Side Chains at the Interface of a Nanobody and a Cupin

A tryptophan on a beta strand was the most distinctive residue of the binding site on this target, a cupin from Pseudomonadota. Around it lay a largely nonpolar sheet, bordered by loops. The binder was a nanobody (VHH). Every structure and binding outcome described here was computed rather than measured.

Target sequence: MVGPSQFFTGDVRIDPVWPADSGISASGSFVTFEPGARSAWHTHPAGQQLVVTSGVGLTQQWGGLIQEVRPGDVVWCPPGIKHWHGAAPTTSMTHLAVTATAEGKNVHWLEKVTDEQYSGPRAK

Starting nanobody sequence: QLQLVESGGGLVQAGGSMRLSCAASRNIDSVLMGWHRQAPGKQRELVAWILLSLTIIADSVKGRFTISRDNTKNTVYLQMNSLKVEDTAVYYCAALPVGERGPYWGQGTQVTVSS

Structure prediction before any mutation:
Amino acid sequence: MVGPSQFFTGDVRIDPVWPADSGISASGSFVTFEPGARSAWHTHPAGQQLVVTSGVGLTQQWGGLIQEVRPGDVVWCPPGIKHWHGAAPTTSMTHLAVTATAEGKNVHWLEKVTDEQYSGPRAK
Amino acid sequence: QLQLVESGGGLVQAGGSMRLSCAASRNIDSVLMGWHRQAPGKQRELVAWILLSLTIIADSVKGRFTISRDNTKNTVYLQMNSLKVEDTAVYYCAALPVGERGPYWGQGTQVTVSS
């Protein structure tokens, strides 16, 4: 399915793999970001794990530097921490997202990541 | 096209252990691999997934089952310990390459746990 423009900038595809009620209190989806595409700022009440499978990704926690992530990297998004993730400017990125659920909720969407924020200071 | 062949099933007494294997016809380094099972008269249910260093285990078998892989043999394993009669089912290997409709399924291997 196409990532809703309310919650994503650029072209994003979401391919669900398993729902949260499959005997595991977490859902799993593959998410593919085209170059420059990214999520809005958001939080996960029970956290989220990302496993990068291809391309070059970017992630940032609020108040921190933008981190590059590459195939094989596992990213932990702690509960309640405002963050975003997406693809680098010139390369797509695909990751598996494993999103835990607390009290029937797995995400709180916030504002979009502006071009200025997306181009902000990078770690390393 | 991806082909999956399960092996290792059979009859085992409750409390025993068994290891299932799933050999894939191509490289699985970055393929989401997993196991599902279907007991008689029930719907197929998720048992475990593995992708790179990430493993996911269903709550009903957590602590008893472990999923692992050997990429040099393109093979995924399900180690089943402390088996219970309710673990009796046909176990299916699943593979889901990114961007493909799926999953691909094996033929299944029967696991029967006797009391």
């Amino acid at each position: 399915m196409v990532g809703p423009s309310q919650f994503f900038t650029g072209d994003v595809r979401i391919d669900p793999v398993w729902p949260a009620d499959s005997g595991i209190s977490a859902s799993g989806s593959f998410v593919t970001f085209e170059p420059g595409a990214r999520s809005a700022w958001h939080t996960h009440p029970a956290g989220q794990q990302l496993v990068v499978t291809s391309g070059v990704g970017l992630t940032q926690q609020w108040g921190g530097l933008i981190q590059e992530v590459r195939p094989g990297d596992v990213v932990w998004c702690p509960p309640g921490i405002k963050h975003w993730h997406g693809a680098a400017p010139t390369t797509s990125m695909t990751h598996l997202a494993v999103t835990a659920t607390a009290e029937g909720k797995n995400v709180h969407w916030l504002e979009k990541v502006t071009d200025e924020q997306y181009s902000g200071p990078r770690a390393k | 096209q991806l082909q999956l062949v399960e092996s290792g099933g059979g009859l085992v007494q409750a409390g025993g252990s068994m290891r299932l294997s799933c050999a894939a016809s191509r490289n699985i380094d970055s393929v989401l691999m997993g196991w599902h099972r279907q007991a008689p008269g029930k719907q197929r249910e998720l048992v475990a997934w593995i992708l790179l260093s990430l493993t996911i285990i269903a709550d009903s078998v957590k602590g008893r089952f472990t999923i692992s892989r050997d990429n040099t043999k393109n093979t995924v394993y399900l180690q089943m310990n402390s088996l219970k009669v309710e673990d009796t089912a046909v176990y299916y290997c699943a593979a889901l390459p990114v961007g493909e409709r799926g999953p691909y399924w094996g033929q299944g291997t029967q696991v029967t746990v006797s009391s």

Numbering ran sequentially along each chain, without an antibody scheme. In the starting model, that tryptophan, target W18, met binder L46 from the framework and W49 and I56 from CDR2. Each trial altered the parent, meaning the best design so far, and was compared with it.

Trial 1 combined L51Y and I56L in CDR2. Binder L51 had rested against target F30, V51, T53 and L96, and I56 against target W18, I24 and V98. Predicted affinity fell sharply. No reliable pose emerged, though tyrosine may have been too bulky for the leucine's place.

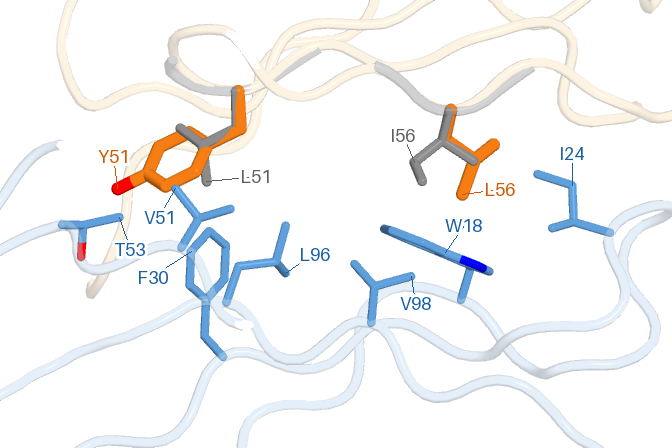
L51Y and I56L laid onto the parent's pose, with old side chains gray, new ones orange, and target residues, including W18, I24, F30 and V51, blue. Each close-up shows one of several predicted models, with close polar atoms joined by dashes; the text follows the consensus of the predictions, so the two can differ.

Trial 2 made L52F in CDR2, where leucine had touched target V51 and G72. The variant outperformed the parent in prediction and replaced it. Phenylalanine kept both contacts and added target T53, while binder L96 gained target F30. The broader ring probably covered this edge of the sheet more fully.

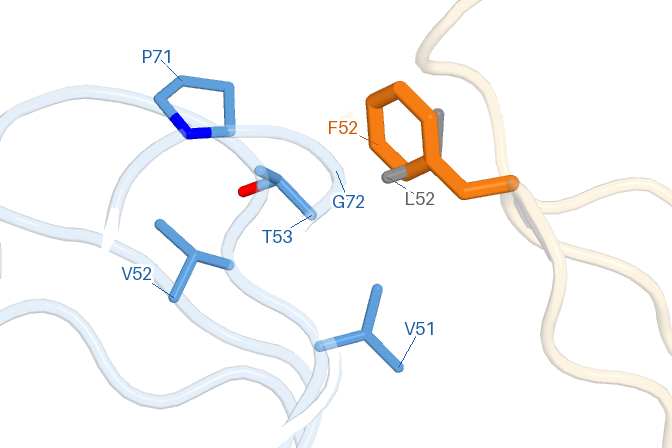
L52F beside target V51, T53 and G72.

Trial 3 joined L51M and F52L with V98I in CDR3. Binder L51 had contacted target F30, V51, T53 and L96; F52, target V51, T53 and G72; and V98, target F30, T53 and T94. In the model, this looked like a step backward. The nanobody docked differently, with M51 on target W18, L52 on target W18 and I24, and I98 on target V98. No single substitution could be blamed.

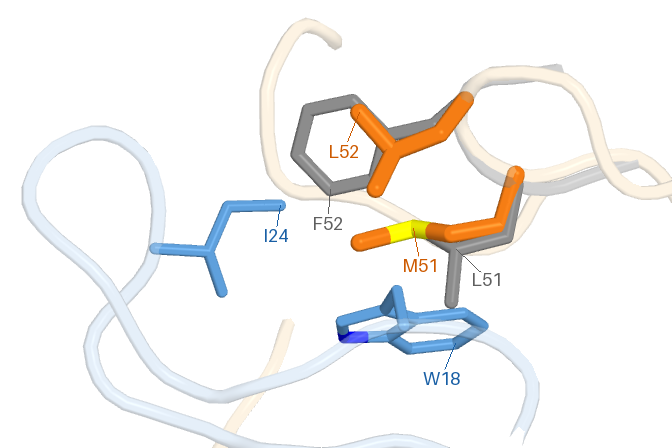
F52L and L51M near target W18 and I24, with the parent laid onto the new pose.

Trial 4 made F52I, L54W and A58I, all in CDR2. Binder F52 had covered target V51, T53 and G72, L54 had met target V51, and A58 had grazed target G23 and I24. For predicted binding, the set was strongly detrimental. In a different pose, I52 met target I24, W54 met target V17 and W18, and I58 had no lasting contact. The new shapes perhaps fitted the original arrangement poorly.

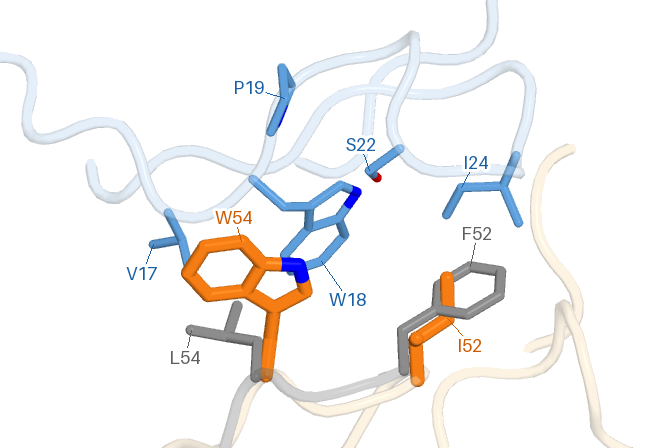
L54W and F52I near target V17, W18 and I24, with the parent laid onto the new pose.

Trial 5 paired A58M with L96M in CDR3. Binder A58 had brushed target G23 and I24, and L96 had lain against target V17 and F30. The pair appeared to impair modelled binding severely. Without a dependable pose, the contacts offered no explanation.

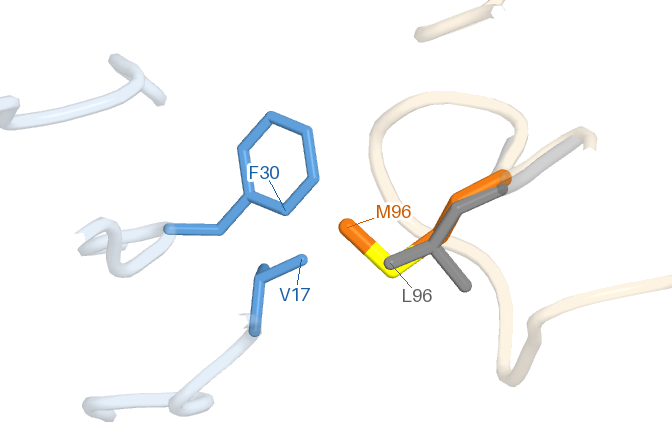
L96M laid onto the parent's pose beside target V17 and F30.

Trial 6 changed one residue in each CDR: L32F, I57T and V98D. Binder L32 had touched target V17 and F30, I57 had skimmed target I24, and V98 had met target F30, T53 and T94. Predicted affinity dropped steeply, and the nanobody could not be placed with confidence. Burying aspartate's charge beside a phenylalanine was one plausible cost, though it was not tested alone.

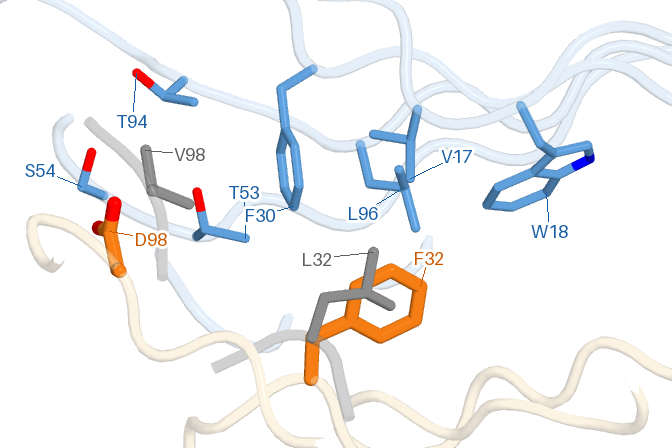
L32F and V98D with target V17, F30, T53 and T94.

Trial 7 combined F52L and V98P. Binder F52 had contacted target V51, T53 and G72, and V98 had contacted target F30, T53 and T94. The pair was predicted to underperform the parent. L52 retained only target V51, P98 lacked target T94, and binder I56 lost target V98. Thinner packing was the likely cause.

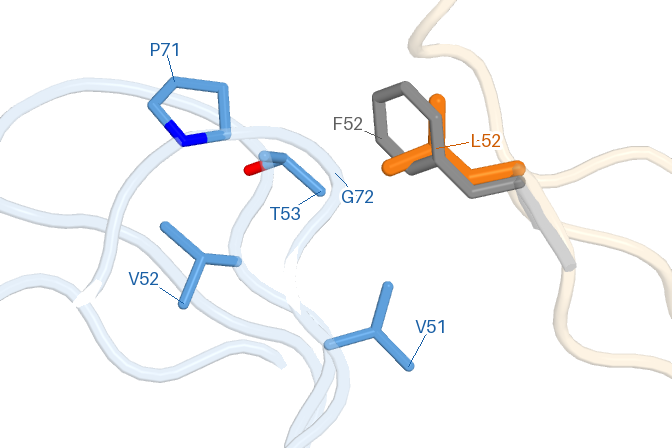
F52L beside target V51, T53 and G72.

Trial 8 tested A58I alone, at the alanine lightly touching target G23 and I24. The prediction made it look like a long step backward. I58 held no steady contact and the pose shifted: binder L54 gained target L96, but L46 lost target W18 and I56 lost target V98. Isoleucine branches right beside the backbone, which may have been awkward here.

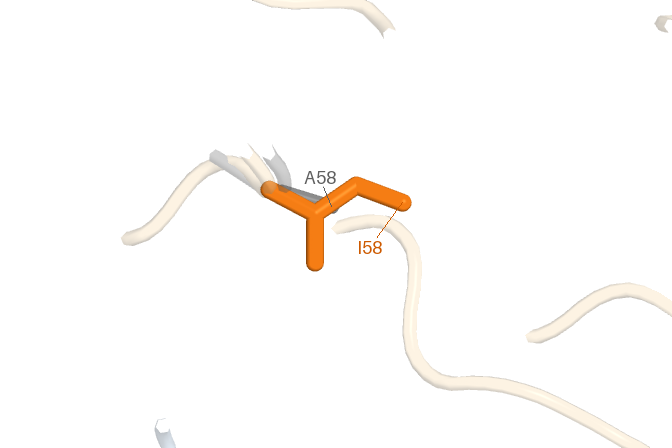
A58I, with the parent laid onto the new pose and no target residue near enough to draw.

Trial 9 made F52L, L96Q and V98I. Binder F52 had covered target V51, T53 and G72; L96, target V17 and F30; and V98, target F30, T53 and T94. As far as computed binding went, the set was highly detrimental. L52 gave up target T53, Q96 target F30, and I98 target T94. Several small losses may have added up.

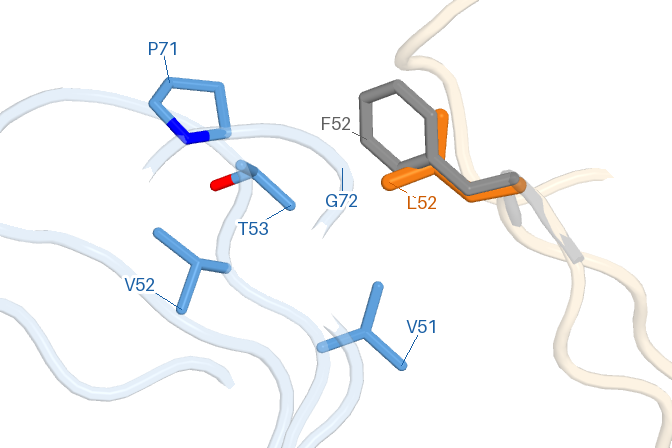
F52L with target V51, T53, P71 and G72.

Trial 10 paired A58L with E100A in CDR3. Binder A58 had just reached target G23 and I24, while E100 had no persistent contact. The pair appeared to improve predicted binding, and both were carried forward. L58 settled against target G23, binder L54 gained target V98, and A100 still lacked a steady partner. Leucine, branching farther out than isoleucine, perhaps fitted the target loop better, but removing glutamate's charge could also have mattered.

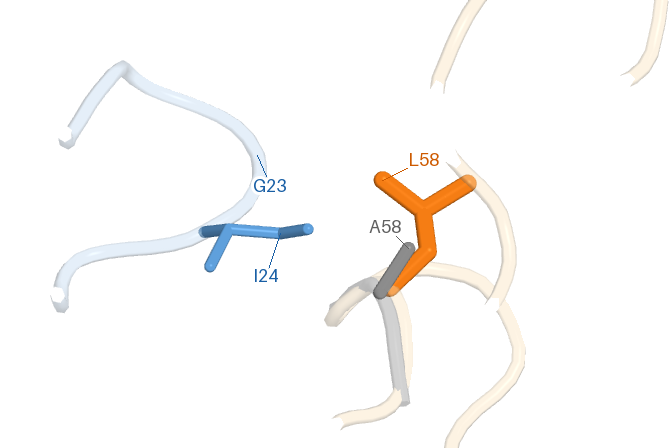
A58L beside target G23 and I24.

Trial 11 combined S30L in CDR1 with F52G and L54Y. Binder S30 had grazed target T53, F52 had met target V51, T53 and G72, and L54 had met target Q49, V51 and V98. Predicted affinity went far down, with no trustworthy pose. Glycine removed the ring's packing surface and tyrosine may have crowded its neighbours, but the effects could not be separated.

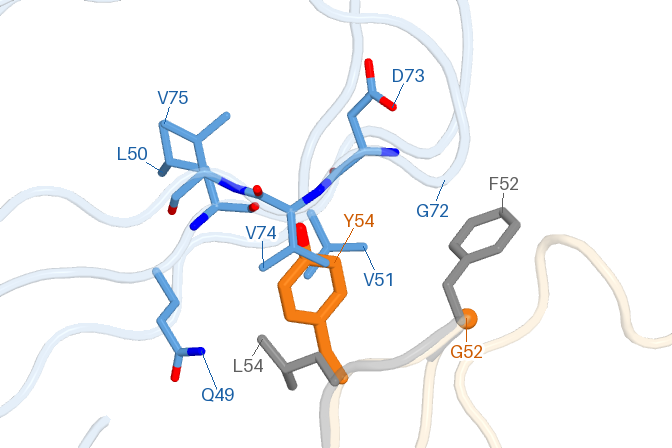
L54Y and F52G laid onto the parent's pose near target Q49, V51 and G72.

Trial 12 made I56V, L96Q and P97F. Binder I56 had touched target W18, I24 and V98; in CDR3, L96 had touched target V17 and F30, and P97 had no steady partner. The set outperformed the parent in prediction and became the new parent. V56 kept the same partners, Q96 kept only target V17, and F97 brushed target F30. Binder L51 lost target F30, and F52 lost target T53, so the contacts did not explain the gain. L96Q had also been in the unfavorable set of trial 9, a reminder that a group's outcome need not apply to each member.

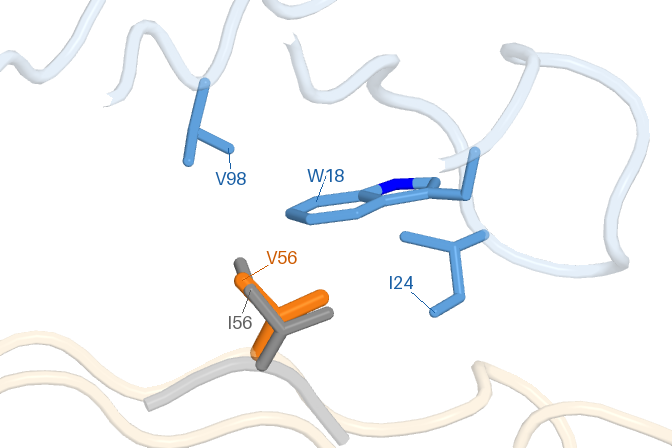
I56V among target W18, I24 and V98.

Trial 13 made L54N, where leucine had lain against target Q49, V51 and V98. The modelled variant looked like a setback. N54 formed a hydrogen bond with target Q49 and kept target V51, but neither it nor binder V56 now reached target V98. The bond probably failed to repay the lost packing and the cost of stripping water from an amide.

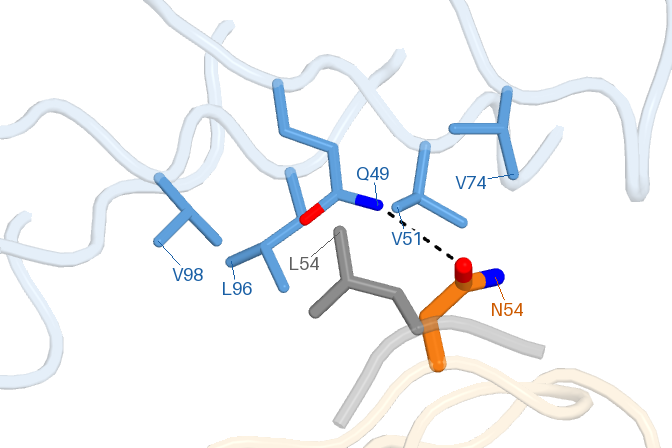
L54N beside target Q49, V51 and V98.

Trial 14 combined W49F, L51V and V56M. Binder W49 had contacted target V17 and W18; L51, target V51, T53 and L96; and V56, target W18, I24 and V98. For expected binding, the set was detrimental. F49 lost target V17, binder V51 only grazed the leucine's partners, M56 lost target W18, and L54 lost target V98. The smaller residues at 49 and 51 plausibly left gaps.

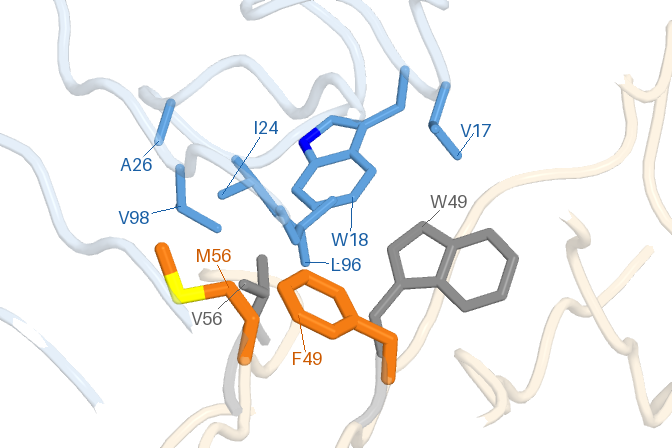
V56M and W49F with target V17, W18, I24 and V98.

Trial 15 made F52N, Q96V and V98Y. Binder F52 had met target V51 and G72; Q96, target V17; and V98, target F30 and T94. The set appeared to weaken predicted binding greatly. N52 kept its partners and hydrogen-bonded to the backbone of target G72, V96 switched to target F30, Y98 added packing and a hydrogen bond with target T32, and binder S30 gained target T53. These contacts did not account for the decline, although burying polar groups may have been costly.

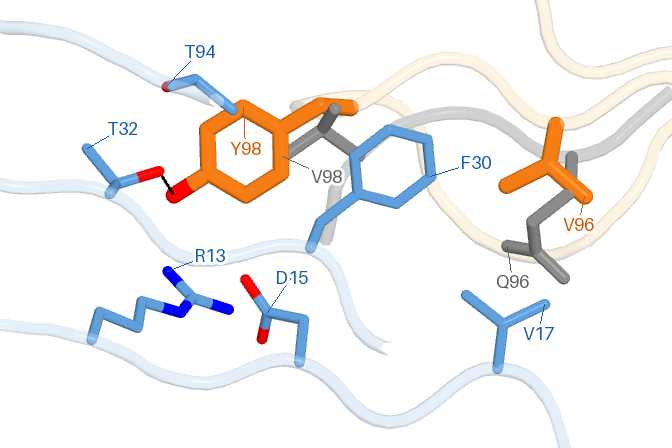
V98Y and Q96V near target V17, F30, T32 and T94.

Trial 16 made I57P in CDR2, where isoleucine had only skimmed target I24. Predicted affinity fell a long way. Proline kept the same faint contact, so the cause probably lay within the nanobody: proline restricts the backbone and lacks an amide hydrogen, and could have disturbed neighbouring V56 and L58.

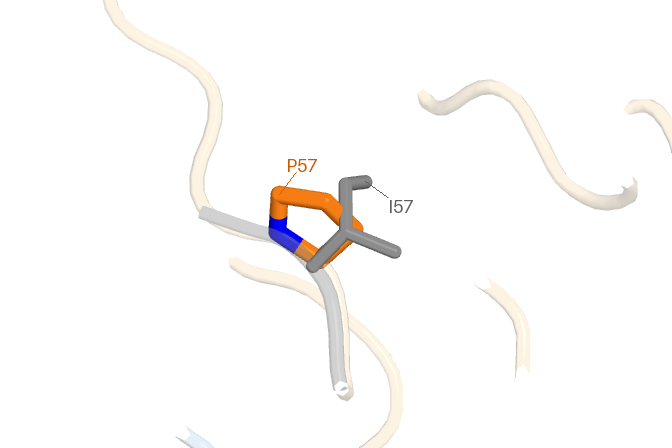
I57P, with no target residue near enough to draw.

Trial 17 made L51F, at the leucine touching target V51, T53 and L96. It was predicted to underperform the parent by a wide margin. F51 kept those partners and added target F30, but binder V56 lost target V98. The ring may have wedged the surfaces apart, consistent with the tyrosine-containing variant of trial 1.

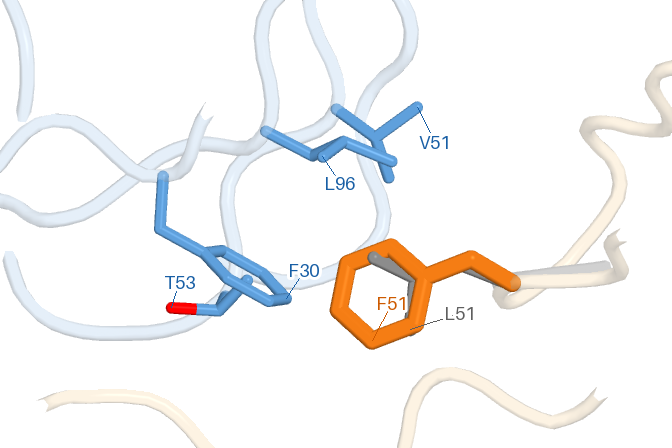
L51F among target F30, V51, T53 and L96.

The best design overall came from trial 12 and carried L52F, I56V, A58L, L96Q, P97F and E100A. It ranked far above the start in predicted binding, with a confidently modelled interface.

Final nanobody sequence: QLQLVESGGGLVQAGGSMRLSCAASRNIDSVLMGWHRQAPGKQRELVAWILFSLTVILDSVKGRFTISRDNTKNTVYLQMNSLKVEDTAVYYCAAQFVGARGPYWGQGTQVTVSS

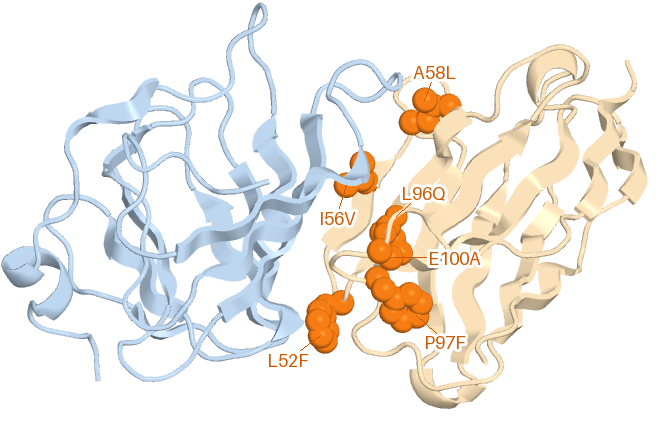
The whole final complex, with the target pale blue, the binder pale orange, and side chains that differ from the start as orange spheres.

The predictions favored a closely fitted nonpolar surface centred on CDR2. Binder L46, W49 and a compact aliphatic residue at 56 gathered around target W18. Around target V51, the preferred binder residues were leucine at 51, phenylalanine at 52 and leucine at 54. Binder L32 and V98 covered target F30, while L58 met the target loop, where framework D59 hydrogen-bonded to target G23 and S25. Among the retained substitutions, only L52F was shown to help the prediction on its own.

Taken singly, the changes that the predictions disfavored were phenylalanine at binder position 51, asparagine at 54, proline at 57 and isoleucine at 58. Every set that replaced binder F52 or V98 also ranked lower. On this surface, the shape of a nonpolar side chain seemed to matter more than added bulk or extra hydrogen bonds.